Side-chain edits in a nanobody designed against a BON domain protein

The target is a BON domain protein from Anatilimnocola aggregata, possibly a single domain of it, and the binder is a nanobody.

Target sequence: MKSSAPMRTMVNEADAELAHQVKRSLNTNRSGFQRIDVQVDAGAVRLTGLVRSYFLRQVAVSITKQVSGVRQVLDELAVDCNEGAHCTH

Starting design: QVKLQQSGGGLVQPGGSLRLSCAASESISGINYMGWYRQAPGNQRELVATIGSGGGTDYADSVKGRFTISRDNAKNTVYLQMNNLEPGDTAVYYCNLLKITRSARVDDYWGQGTQVTVSS

Numbering is sequential along each chain, not by antibody convention. All structures here are computed, and every verdict rests on a predicted interface rather than a measured affinity.

The starting design lies along a target helix and an adjoining strand. In CDR1, I31 touches the target's V11 and A16, while Y33 meets E17 and H20. D58 in CDR2 forms a salt bridge with the target's R24, and framework residues Y37, R45 and W110 gather around its N27. CDR3 covers the target's A16, A19 and K23 and makes backbone hydrogen bonds to the strand from V38 to V40. Each variant edits the binder and is compared with the template, the best design up to that point.

1. With D108Q, the predicted association with the target improves. This CDR3 residue gives up its salt bridge to the target's K23 but still rests against that lysine and hydrogen-bonds to N27. The binder's Y37 also gains a hydrogen bond to N27. A neutral amide apparently suffices here, and the variant becomes the template.

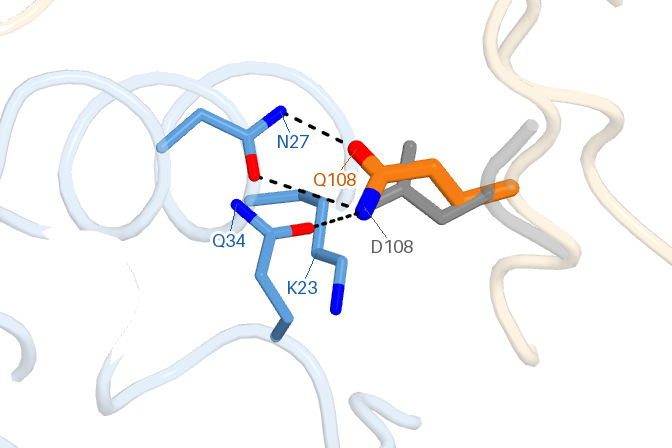
D108Q beside target residues K23, N27 and Q34, with the old side chain gray, the new one orange and the target's residues blue. Throughout, dashed lines are the polar contacts of just the one model drawn; the text follows the consensus of the predictions, so the two can differ.

2. Introduced into this template, Q108F is a severe setback for predicted binding. No reliable pose emerges, so the cause can only be inferred. Phenylalanine is bulky and cannot make the hydrogen bond to the target's N27 that both aspartate and glutamine supply. Q108 stays.

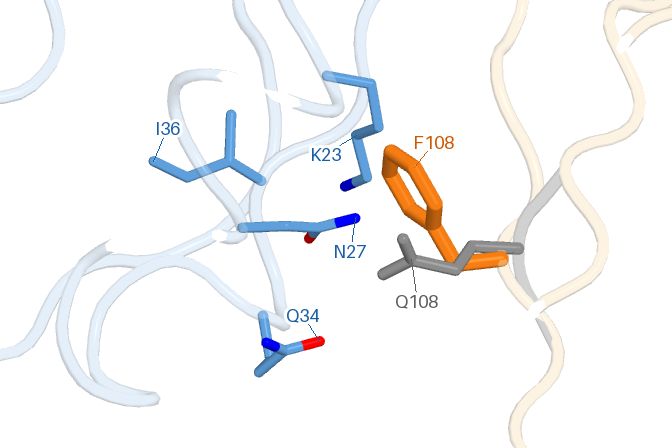
Q108F laid onto the earlier pose, near the target's K23, N27, Q34 and I36.

3. Consider V106L, which worsens modelled binding. Like valine, leucine at this CDR3 position touches the target's A19, K23 and V38 and keeps the backbone hydrogen bond to V38. The contacts do not explain the decline, though the smaller valine may better fit the space between helix and strand. V106 is kept.

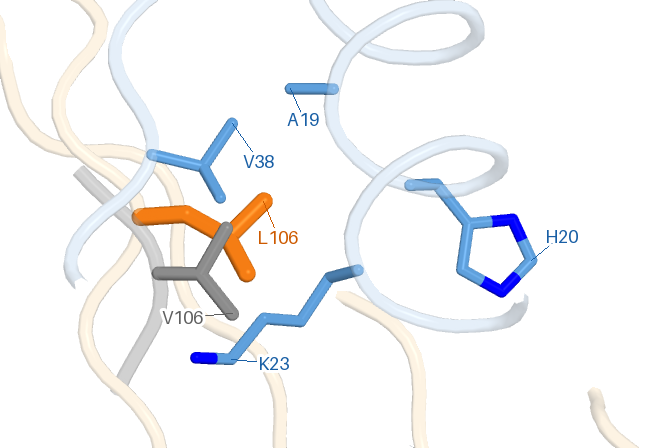
V106L among the target's A19, H20, K23 and V38.

4. As for Y33F, predicted binding suffers greatly. In the template, this CDR1 tyrosine leans on the target's H20 and hydrogen-bonds to E17. Phenylalanine lacks only the hydroxyl, yet the variant cannot be placed with confidence, suggesting that the bond to E17 helps anchor the binder. The edit is dropped.

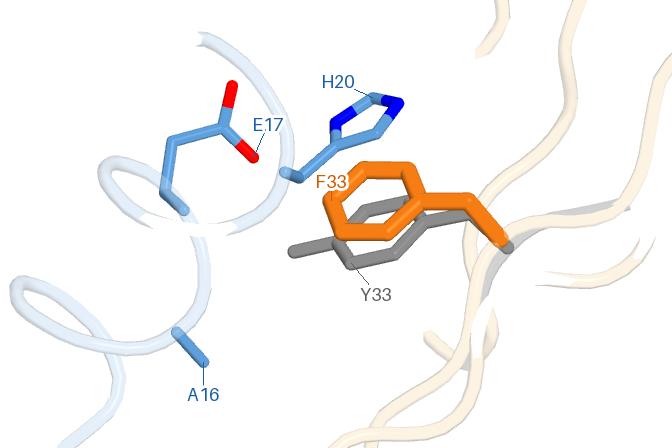
Y33F laid onto the earlier pose, near the target's A16, E17 and H20.

5. Adding Y33Q is expected to make binding much weaker. Again the pose is uncertain. Glutamine can donate a hydrogen bond but lacks tyrosine's reach and its ring against the target's H20. Together, the two substitutions imply that ring and hydroxyl are both needed, and Y33 remains.

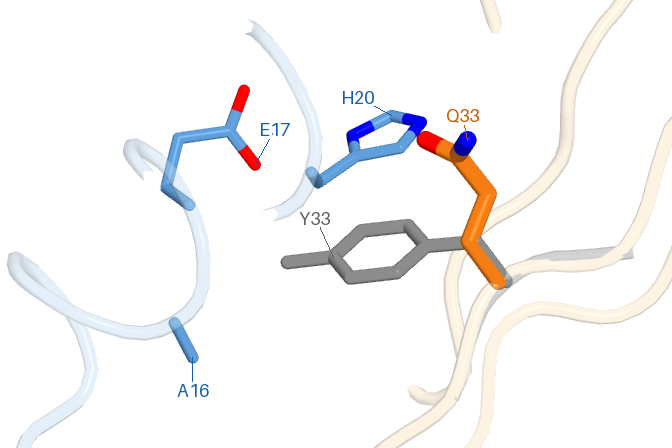
Y33Q laid onto the earlier pose, near the target's A16, E17 and H20.

6. I100G renders the binder far less potent in the prediction. The CDR3 isoleucine covers a nonpolar patch around the target's A16, whereas the glycine variant has no dependable pose. Removing the side chain probably both uncovers the patch and loosens the loop. The template is unchanged.

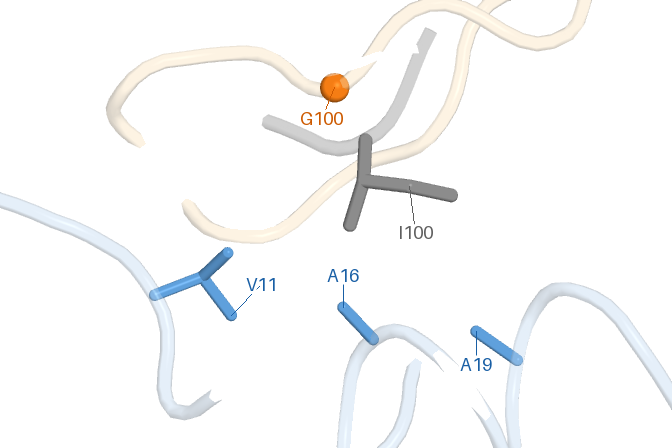
I100G laid onto the earlier pose, near the target's V11, A16 and A19.

7. With A104I, the computed association improves. The CDR3 residue keeps its backbone hydrogen bond and packing with the target's V40, and now also reaches N12 and D15. Elsewhere, Q108 gains a hydrogen bond to the backbone of the target's Q34, while R45 loses its bond to the backbone of N27. The wider coverage may help in this setting, and I104 is carried forward.

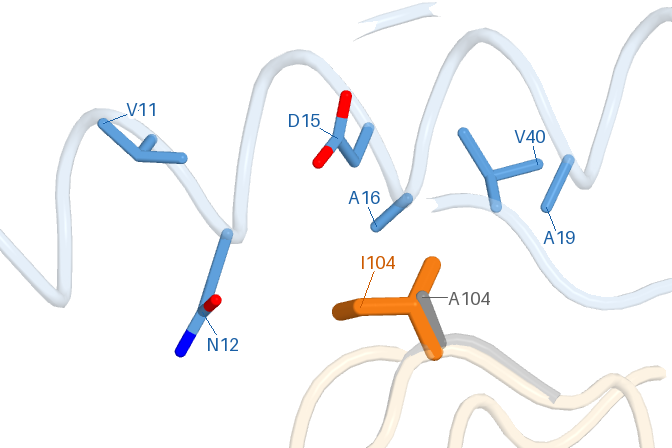
A104I among the target's V11, N12, D15, A16, A19 and V40.

8. I100V is a setback for predicted binding. Valine still touches the target's A16, but the binder's I104 loses contact with N12, and V106 no longer packs against V38. One carbon fewer may leave CDR3 less well seated, a milder version of the glycine result. I100 is retained.

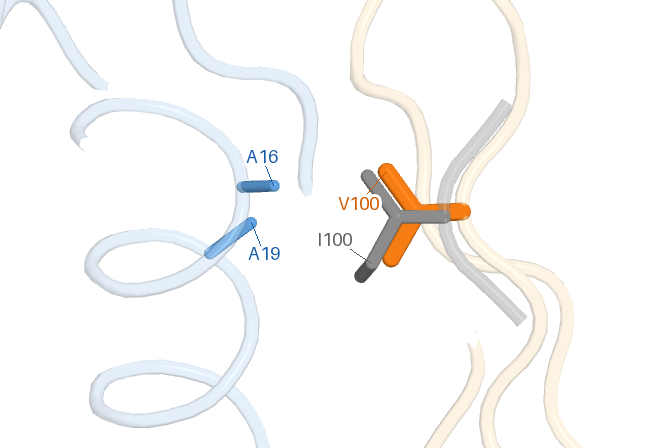
I100V beside the target's A16 and A19.

9. Consider V106H, which sharply worsens modelled binding. The variant has no trustworthy pose. A larger, polar ring probably fits poorly where valine nestles among the target's A19, K23 and V38, as leucine's result also suggests. The edit is discarded.

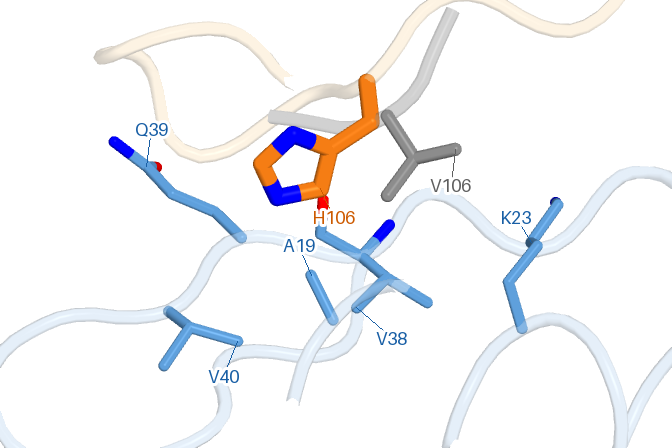
V106H laid onto the earlier pose, near the target's A19, K23, V38, Q39 and V40.

10. In the case of L98T, predicted binding suffers badly. Leucine in CDR3 lies against the target's K23, while the shorter threonine touches H20 instead. The binder's I31 and R45 regain contacts, but Q108 and W110 lose theirs with Q34, and I104 leaves N12. Threonine seems too short and polar to cover the lysine's hydrocarbon stem, so L98 stays.

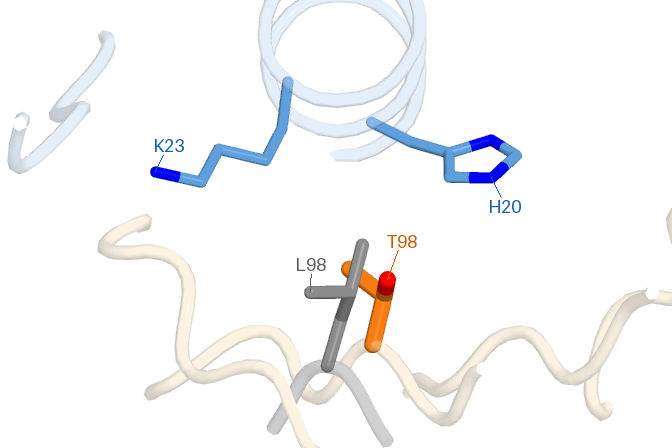
L98T beside the target's H20 and K23.

11. Adding L98M is expected to make binding tighter. Methionine keeps the contact with the target's K23 and extends to H20, which the binder's T50 now also touches. A long, flexible, nonpolar chain plausibly follows this helix face better than a branched one. The variant becomes the template.

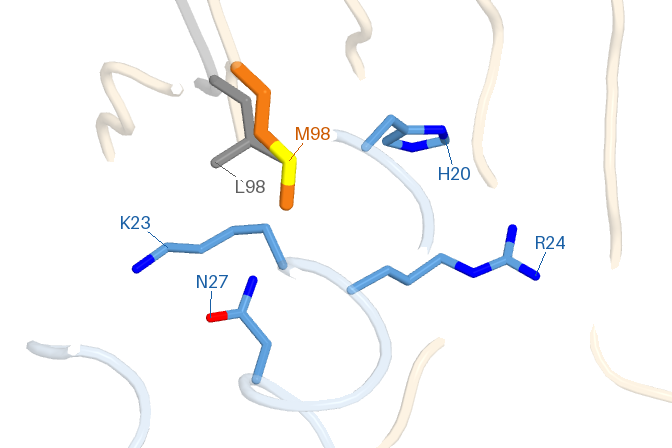
L98M beside the target's H20, K23, R24 and N27.

12. T50D renders the binder more potent in the prediction. In CDR2, threonine merely rests against the target's H20, whereas aspartate hydrogen-bonds to it and forms a salt bridge with R24. The carboxylate appears to complement this basic patch, joining the binder's D58 at the arginine. D50 is carried forward.

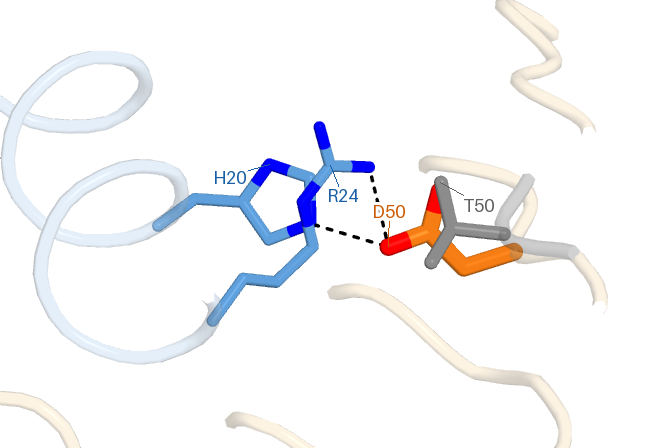
T50D beside the target's H20 and R24.

13. With V106D, the predicted association deteriorates steeply. Valine's packing with the target's A19, K23 and V38 disappears, along with its backbone hydrogen bond, and aspartate finds no lasting partner. The binder moves, with I31 and I104 leaving V11 and I104 also leaving D15. Burying a charge here is probably too costly, even near a lysine. V106 remains.

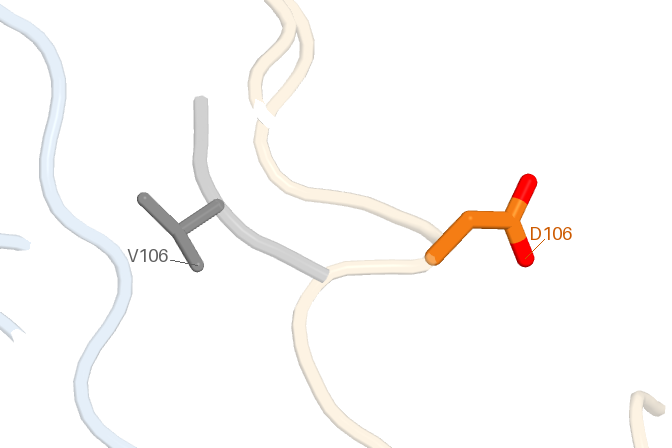
V106D with the old binder laid onto the new pose, where no target residue is close enough to be drawn.

14. The reversion I104A is a roughly neutral change for predicted binding. Alanine loses the target's V11, N12 and D15 but keeps the packing and backbone bond with V40, while the binder's S103 gains a hydrogen bond to Q39. Isoleucine's earlier advantage may therefore depend on the surrounding residues. The template keeps I104.

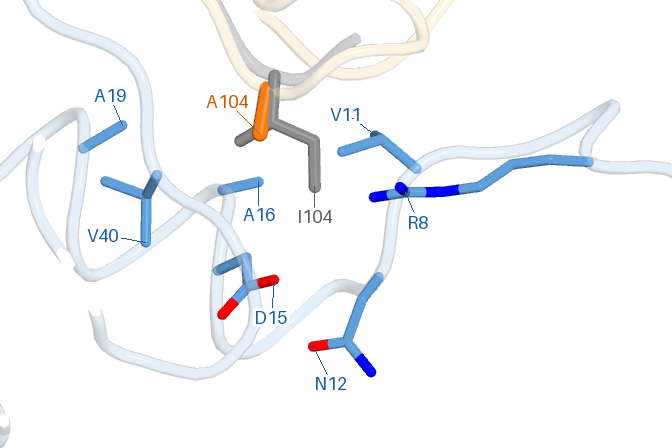
I104A near the target's R8, V11, N12, D15, A16, A19 and V40.

15. Consider M98T, which greatly worsens modelled binding. Methionine in this template spans the target's H20, K23 and R24, whereas threonine only grazes H20. The binder's Q108 and W110 again lose Q34, supporting the inference that a short side chain here unsettles the neighbouring interface. M98 is kept.

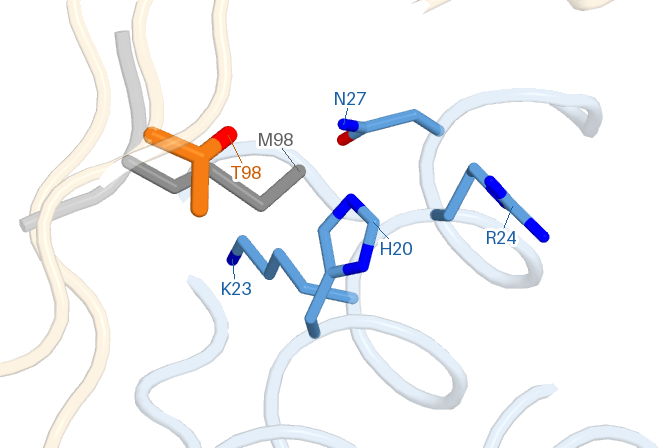
M98T beside the target's H20, K23, R24 and N27.

16. As for M98W, predicted binding suffers heavily. No convincing pose is found. Tryptophan is nonpolar, but its rigid rings are probably too large for the space methionine fills against the target's H20, K23 and R24. The edit is not adopted.

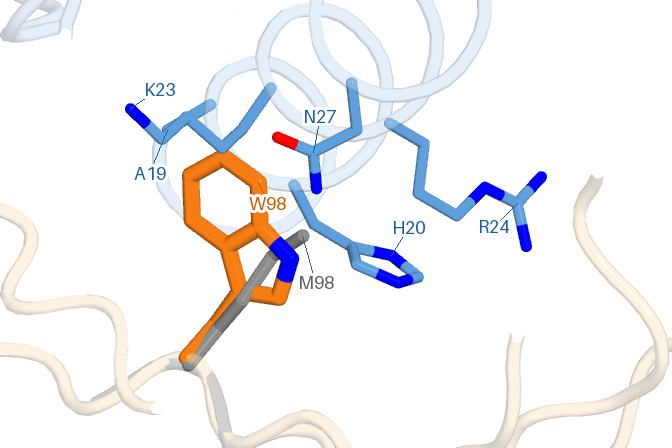
M98W laid onto the earlier pose, near the target's A19, H20, K23, R24 and N27.

The best design overall is variant 12, which carries T50D, L98M, A104I and D108Q. Its modelled interface is confident, and its predicted binding is far better than that of the starting design.

Final design: QVKLQQSGGGLVQPGGSLRLSCAASESISGINYMGWYRQAPGNQRELVADIGSGGGTDYADSVKGRFTISRDNAKNTVYLQMNNLEPGDTAVYYCNLMKITRSIRVDQYWGQGTQVTVSS

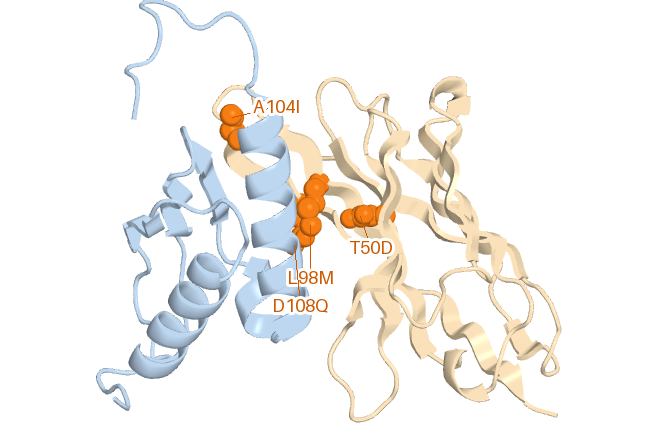
The final complex, with the target pale blue, the binder pale orange and the side chains that differ from the start as orange spheres.

The predictions favor a binder that covers the target's helix with closely fitted nonpolar side chains while CDR3 pairs with the strand at V38 and V40. That means isoleucine at binder position 100 over A16, valine at 106 between helix and strand, and a flexible methionine at 98 across H20, K23 and R24. Position 104 is more forgiving, accepting alanine or isoleucine. Among the polar contacts, they favor tyrosine at 33 for the target's E17 and H20, aspartate at 50 for H20 and R24, and glutamine at 108 for N27 and the backbone of Q34. They disfavor shortening 98 or 100, bulky rings at 98 or 108, a larger or charged residue at 106, and losing either the ring or the hydroxyl of Y33.